The starting design was an antibody Fv modelled against a mostly helical face of a winged helix DNA-binding domain-containing protein.

Target: MSDPQVPPALDKEIHHPTRLTVAAFLSGCAEAEFSAVRDYCGVSDSVLSKTVTALEKAGYVSVRKGYFGKRPRTWLSLTFTGRRALAAHLAALEQIAGAARRAGAEGAPPEA

Starting design: VH: QVQLVESGPGRVKPSQTLSLTCTVSGDSISGLTSEWNWIRQPAGKELEWIGRINFLGFTFYNPSLKSRVTISVDRSKNEFSLTLNSVTAADTAVYFCGRALLAGGLEYWGQGTLVTVSS VL: AIQMTQSPSTLSASVGDRVTITCRASQDISLWLAWYQQKPGKAPKLLIYDASTLQSGVPTRFSGSGSGTEFTLTISSLQPDDFASYYCQQDRGPITFGRGTKVEIK

This is the structural model for those sequences.
């Protein structure tokens, strides 16, 4: 490693409040029903559907359709690639936050 | 050098509640990539995952235990806890707390604490 | 729940032997598999995650392979420190572990 100052790379497909929240929720589940994800995120069906479409196109979310009785049901899961991408994105965010805290601490008056 | 230490009673009576705390040092309980787990192992038997809590406070539980389990975090003390209700002799085990990185394995484990359920 | 079938349950080997332990998942778990070593009275130690990624600080004689439903842990040349029990673990669904493989001195 020749330069520890190389800036971390954020994943543009994940770096959006709703996309990040959906990916993070799914990271702890094998699958989650669409309505459960919607209710957690506090968004409309339309907004969640667009979010899921974007994450699916990125290869980060898988969509499984089925039925419970007569009602259609949609289940969402994070793909292996999506889980790795989320982990890398969160690590990058933590690196950025850590660097900011160090810079702030270096600028603080002694014994302030 | 992340360290995890389990604490709690070594003996719990049947039908009572088992409560354990994991104290974390060398890392923040609030880390974005960290998942905080409880695992148990009865003597000479298989490891059994109990559940975990992630950085958003989401809890995920083993379906066989879900009705009896609560995992929570105390960020001010840098601790996370396990509550298991209505215990029986089948809950006698060594209990471990563990930290996994998201998309990684359980990289850090506590030393384990034996909990015996008996009259 | 996803069941992990681990074989053999016990394996006798000598220092220097190539040791292979297998783990089969009851359904496709992609690459969401980890391997652990456990010695009596101790917590498990992570060896491999994501099926084949070696954890930092783990000797290179340990390797993992496989995907989907079939996975293998290999110790290329067994050392005295390697006599222990080994467990696989999946994280595609609610975490489950294999029953373990005890590697004993021959």
């Amino acid at each position: 490693m020749s330069d520890p100052q190389v800036p971390p790379a954020l994943d543009k497909e994940i770096h959006h409040p709703t996309r990040l929240t959906v990916a993070a929720f799914l990271s702890g589940c094998a699958e989650a029903e669409f309505s459960a994800v919607r209710d957690y995120c506090g968004v409309s069906d339309s907004v969640l559907s667009k979010t899921v479409t974007a994450l699916e196109k990125a290869g980060y979310v898988s969509v499984r359709k089925g039925y419970f009785g007569k009602r259609p049901r949609t289940w969402l899961s994070l793909t292996f690639t999506g889980r790795r991408a989320l982990a890398a994105h969160l690590a990058a965010l933590e690196q950025i936050a850590g660097a900011a805290r160090r810079a702030g601490a270096e600028g603080a008056p002694p014994e302030a | 050098q992340v360290q995890l230490v389990e604490s709690g009673p070594g003996r719990v009576k049947p039908s009572q509640t088992l409560s354990l705390t994991c104290t974390v040092s060398g890392d923040s309980i609030s880390g974005l990539t960290s998942e905080w787990n409880w695992i148990r192992q009865p003597a000479g038997k298989e490891l059994e995952w109990i559940g975990r809590i992630n950085f958003l406070g989401f809890t995920f539980y083993n379906p066989s235990l879900k009705s009896r389990v609560t995992i929570s975090v105390d960020r001010s003390k840098n601790e996370f806890s396990l509550t298991l209700n209505s215990v029986t002799a089948a809950d006698t085990a060594v209990y471990f707390c563990g930290r996994a990185l998201l998309a990684g394995g359980l990289e850090y484990w506590g030393q384990g604490t034996l909990v015996t359920v008996s009259s | 729940a996803i069941q992990m079938t681990q074989s053999p349950s016990t394996l006798s080997a000598s220092v220097g032997d190539r040791v292979t332990i297998t783990c089969r998942a009851s359904q496709d778990i992609s690459l969401w598999l980890a391997w652990y070593q456990q010695k009596p009275g101790k917590a498990p130690k992570l060896l491999i995650y994501d099926a084949s990624t070696l954890q930092s600080g783990v000797p290179t004689r340990f390797s993992g392979s496989g995907s989907g439903t079939e996975f293998t842990l290999t110790i290329s040349s067994l050392q005295p420190d390697d006599f222990a029990s080994y467990y696989c673990q999946q994280d595609r669904g609610p975490i489950t572990f294999g029953r373990g493989t005890k590697v004993e001195i021959k």

Every structure and every verdict on binding here was computed rather than measured. Numbering runs sequentially along each chain.

Heavy-chain L32, T33 and F55 gathered around target L90, while heavy-chain L102 covered target L86 and A87. Light-chain L31 and W32 lay against target F80. Salt bridges joined heavy-chain E35 and light-chain D91 to target R83, and light-chain D50 to target R84.

Round 1 tried heavy-chain R to I at position 52 and F to L at position 60, and was predicted to impair binding severely. In CDR-H2, R52 had sat near the like-charged target R83, and F60 against target G28. Removing a like charge might seem helpful, but no reliable pose emerged to explain the loss.

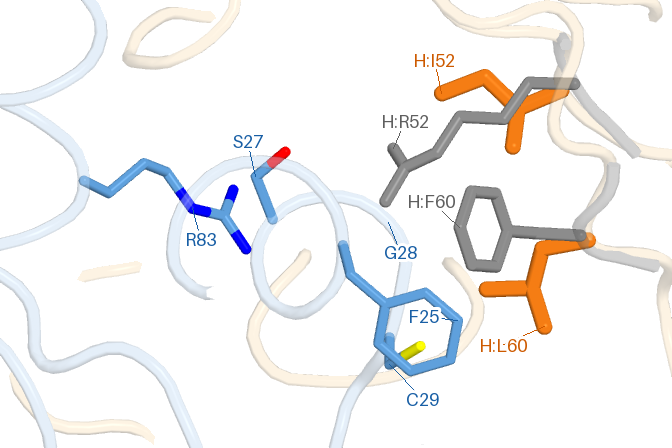
Heavy-chain R52 to I and F60 to L near target G28 and R83, with old side chains gray, new ones orange and target residues blue. Here and below, any dashes link polar atoms that lie close in one sampled model; some don't hold up in repeat predictions, and the text doesn't count them.

In round 2, heavy-chain T to L at position 33 and L to K at position 102 sharply impaired predicted binding. The pose was uncertain, but lysine may have been costly to bury where leucine had covered the nonpolar target L86 and A87.

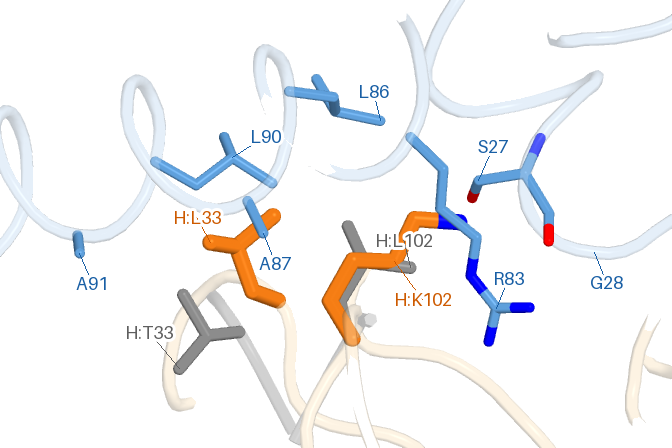
Heavy-chain T33 to L and L102 to K, overlaid on the earlier pose near target L86, A87 and L90.

Round 3 brought heavy-chain S to G at position 30 and T to R at position 33, which were predicted to improve binding. Within CDR-H1, position 30 had no lasting contact either way. R33 kept threonine's contacts with target L90 and A91 and added A87, suggesting that its long hydrocarbon stem suited this helix. Both replacements were carried forward.

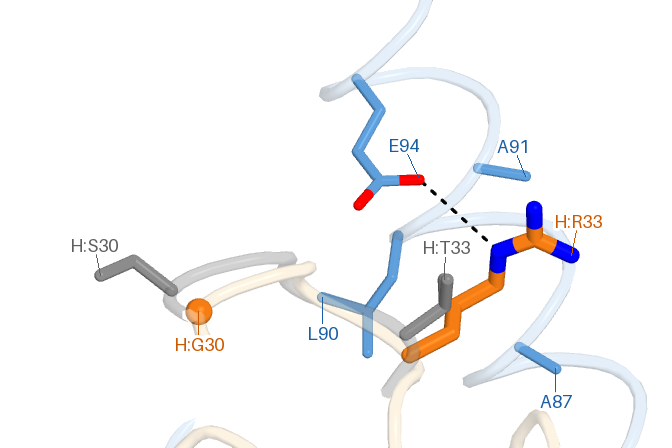
Heavy-chain S30 to G and T33 to R, with target A87, L90 and A91.

Heavy-chain R to T at position 52 and F to E at position 60, in round 4, left predicted binding far below the best design so far. No dependable pose was found. Glutamate may have been ill-suited to covering target G28 and C29, as phenylalanine had.

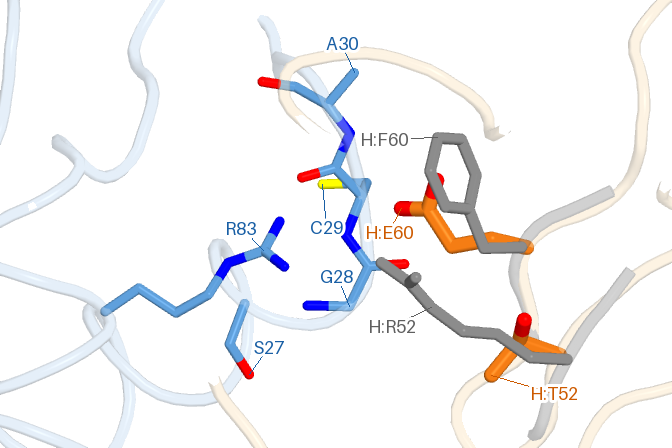
Heavy-chain R52 to T and F60 to E, overlaid on the earlier pose near target G28, C29 and R83.

Round 5 paired heavy-chain L to Y at position 102 with light-chain D to Y at position 91, leaving predicted binding about level. In CDR-H3, Y102 retained contact with target R83, L86 and A87 and hydrogen-bonded to S27. In CDR-L3, Y91 gave up the salt bridge and backbone hydrogen bond to target R83. Gains and losses may have cancelled, and neither replacement was kept.

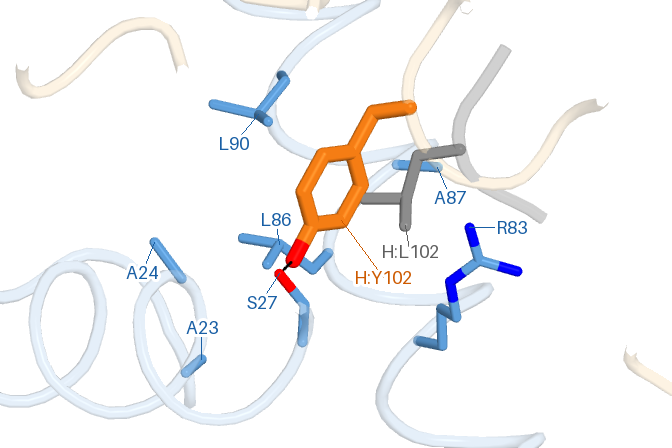
Heavy-chain L102 to Y, with target S27, R83 and L86.

In round 6, heavy-chain L to K at position 102 and light-chain D to W at position 91 were predicted to impair binding greatly. The pose was unreliable, but adding a positive charge near target R83 while removing an acidic partner plausibly caused repulsion.

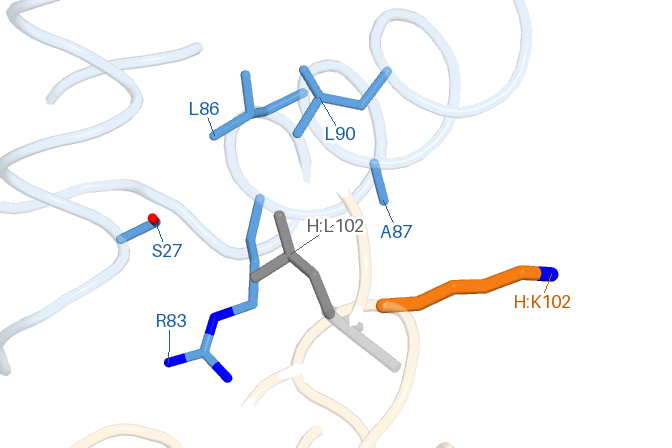
Heavy-chain L102 to K, overlaid on the earlier pose near target R83 and L86.

Round 7, heavy-chain F to M at position 60 with light-chain W to Q at position 32, improved predicted binding, and both were kept. M60 held target C29 but let go of G28, and Q32 held target F80 but left T79 and R83. Light-chain D91 also lost its backbone hydrogen bond to target R83. These reduced contacts do not explain the gain.

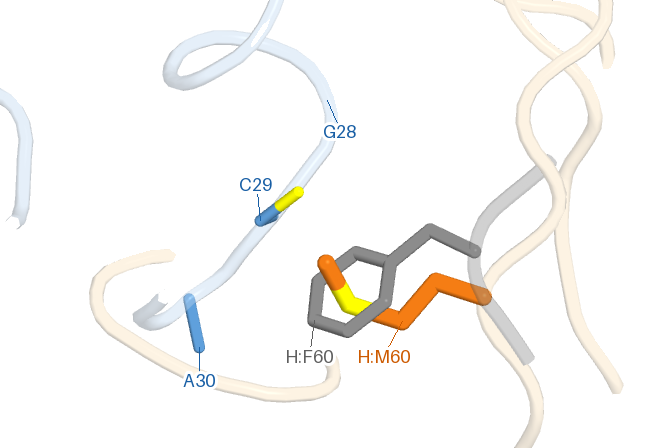
Heavy-chain F60 to M, with target G28 and C29.

Round 8 introduced heavy-chain L to Y at position 32 and R to Y at position 33, and predicted binding fell steeply. L32 had made a backbone hydrogen bond to target E94, with which heavy-chain R33 by now formed a salt bridge. The variant could not be placed reliably; lost charge pairing and added bulk were both possible causes.

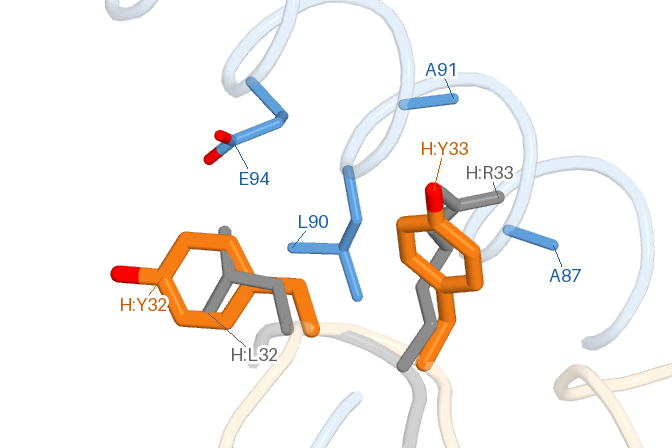
Heavy-chain L32 to Y and R33 to Y, with target L90 and E94.

Heavy-chain F to L at position 55 and light-chain D to G at position 91 were predicted to impair binding in round 9. The smaller leucine no longer rested on target L90, and glycine could not form the salt bridge to target R83. Either loss could have mattered.

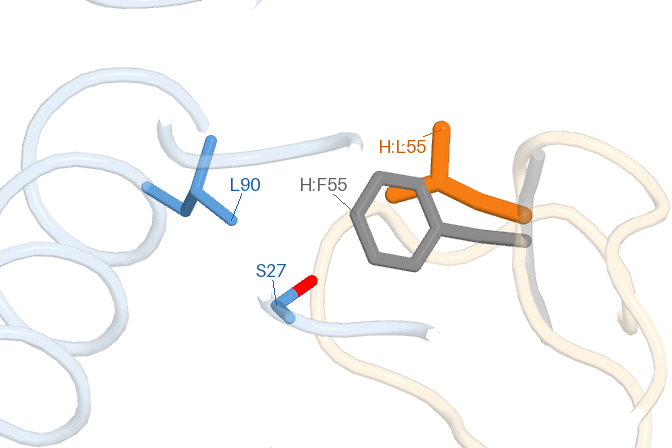
Heavy-chain F55 to L, with target S27 and L90.

Round 10 combined heavy-chain R to F at position 33 and L to F at position 56, with a large drop in predicted binding. No trustworthy pose resulted. Phenylalanine could not replace arginine's salt bridge to target E94, and a second ring may have crowded target A24, where leucine had rested.

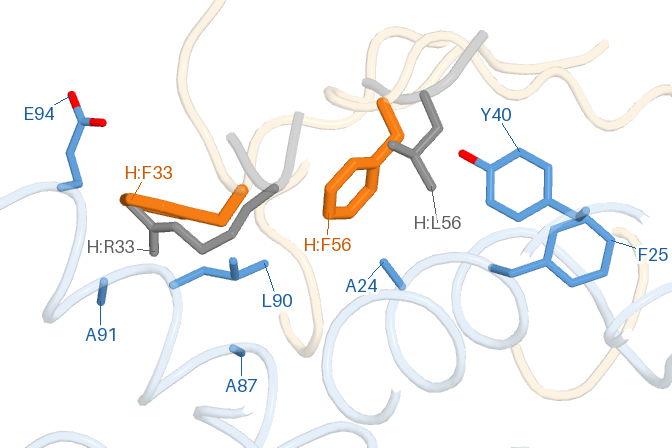
Heavy-chain R33 to F and L56 to F, with target A24 and E94.

In round 11, light-chain L to Y at position 31 and Y to F at position 49 made little difference to predicted binding and were not kept. Tyrosine lay against target F80 as leucine had, while framework position 49 made no consistent contact in either form.

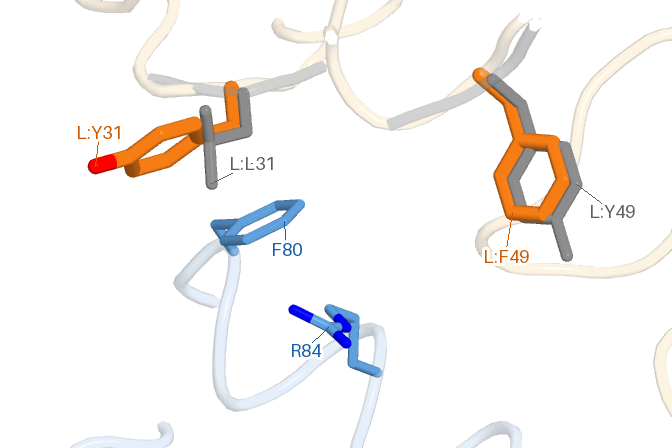
Light-chain L31 to Y and Y49 to F, with target F80 and R84.

Round 12 tested heavy-chain R to F at position 33 with light-chain D to S at position 91, and was predicted to impair binding heavily. The replacements removed salt-bridge partners for target E94 and R83, a plausible cause, although the new pose was too uncertain to inspect.

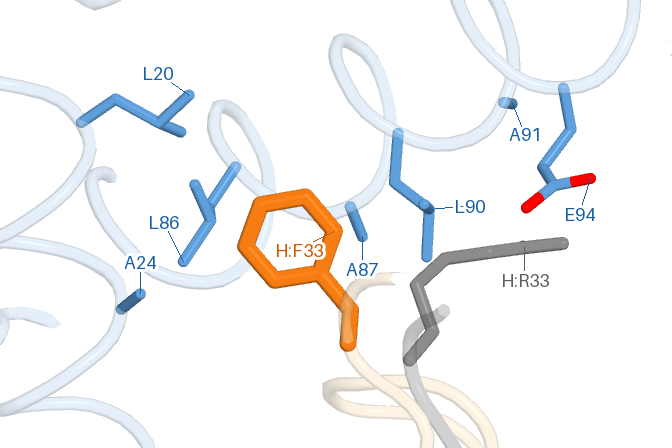
Heavy-chain R33 to F, with target A87, L90 and E94.

With heavy-chain A to N at position 103 and light-chain Q to F at position 32, round 13 left predicted binding essentially unchanged. N103 kept target R84 but lost R83, whereas F32 reached beyond target F80 to T79 and R83. The trade may have been even, and neither was carried forward.

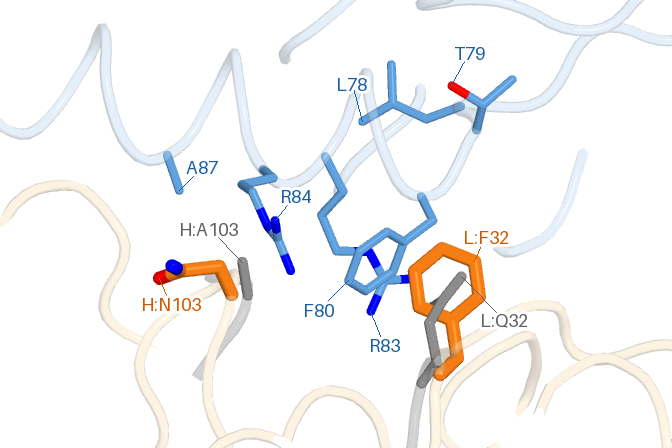
Heavy-chain A103 to N and light-chain Q32 to F, with target F80, R83 and R84.

Round 14, heavy-chain R to P at position 33 and R to H at position 52, greatly impaired predicted binding and yielded no credible pose. Proline removed the charge facing target E94 and may have distorted the loop. Histidine may have been too short to keep arginine's hydrogen bond to the target S27 backbone.

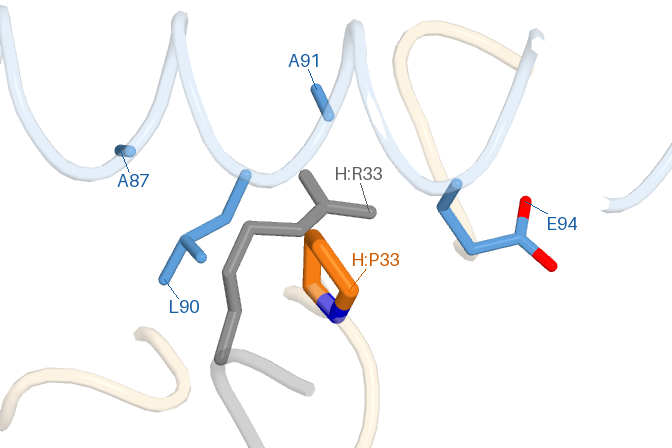
Heavy-chain R33 to P, with target L90, A91 and E94.

In round 15 came heavy-chain L to H at position 102 and light-chain L to R at position 31, and predicted binding was far weaker. H102 hydrogen-bonded to the target R83 backbone but lost leucine's packing against S27 and R83. Light-chain R31 still touched target F80 but brought a positive charge close to R84. Looser packing and repulsion may both have contributed.

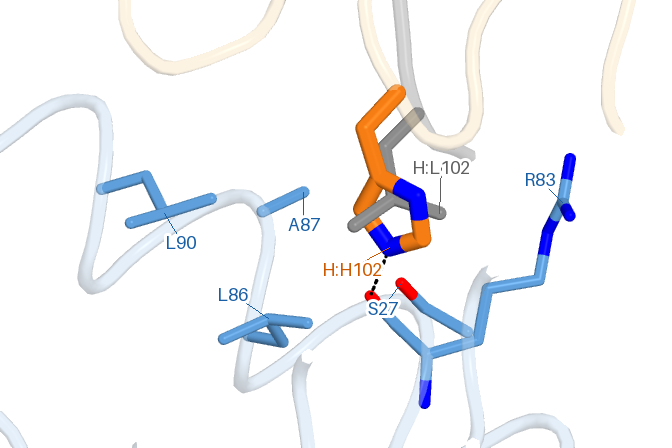
Heavy-chain L102 to H, with target S27, R83 and L86.

Round 16 made heavy-chain G to L at position 31 and R to V at position 33, which were predicted to impair binding. Leucine settled against target E94, which glycine had only grazed. Valine kept target A87 and L90 but lost A91 and the E94 salt bridge, perhaps outweighing that gain.

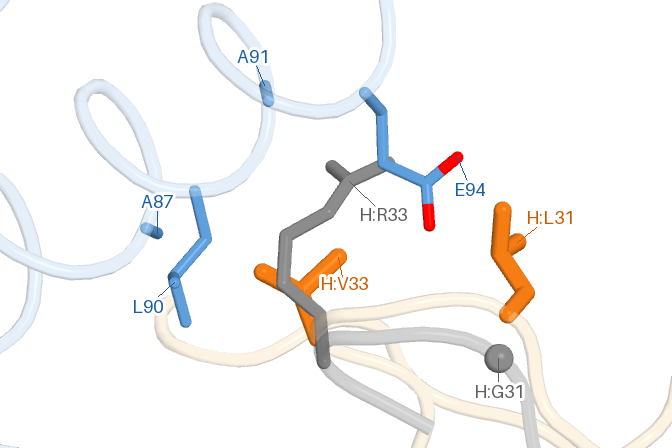
Heavy-chain G31 to L and R33 to V, with target A91 and E94.

In round 17, heavy-chain F to Y at position 55 and light-chain L to K at position 31 were predicted to improve binding. Y55 stayed against target L90 and gained a hydrogen bond to S27, presumably through its hydroxyl. K31 kept contact with target F80 without the close approach to R84 seen with arginine. Heavy-chain L32 also regained target L90. Both replacements were kept, though their effects could not be separated.

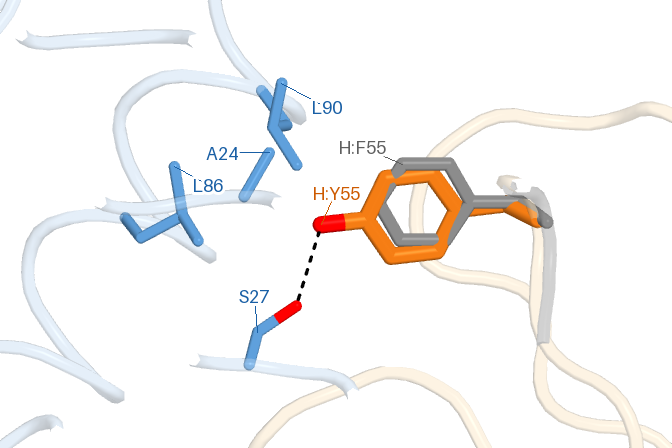
Heavy-chain F55 to Y, with target S27 and L90.

That design was the best overall, predicted to bind far better than the start. It carried heavy-chain G30, R33, Y55 and M60, and light-chain K31 and Q32.

Final design: VH: QVQLVESGPGRVKPSQTLSLTCTVSGDSIGGLRSEWNWIRQPAGKELEWIGRINYLGFTMYNPSLKSRVTISVDRSKNEFSLTLNSVTAADTAVYFCGRALLAGGLEYWGQGTLVTVSS VL: AIQMTQSPSTLSASVGDRVTITCRASQDISKQLAWYQQKPGKAPKLLIYDASTLQSGVPTRFSGSGSGTEFTLTISSLQPDDFASYYCQQDRGPITFGRGTKVEIK

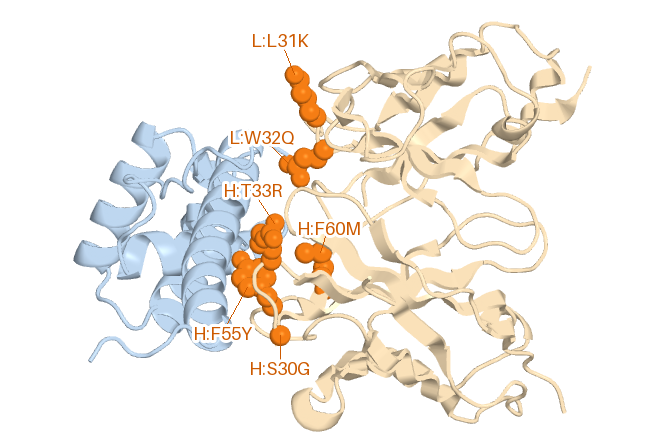
The final complex, with the target pale blue, the binder pale orange and side chains that differ from the start as orange spheres.

Because replacements came in pairs, preferences at single positions remain inferences. The predictions favored covering the target's nonpolar surface while pairing the polar groups around it. On the heavy chain, that meant arginine at 33, lying along target A87, L90 and A91 and reaching E94; tyrosine at 55, linking target L90 and S27; and leucine, or perhaps tyrosine, at 102 over target L86 and A87. Heavy-chain L32, L56, F58 and M60 supplied further nonpolar contact.

On the light chain, the favored design set acidic D50 and D91 against target R84 and R83, although losing D91 was tolerated once. Positions 31 and 32 accepted varied side chains that covered target F80.

The predictions argued against replacing heavy-chain R33 or R52, shrinking heavy-chain 55, and placing lysine or histidine at heavy-chain 102 or arginine at light-chain 31, close to the target's own arginines.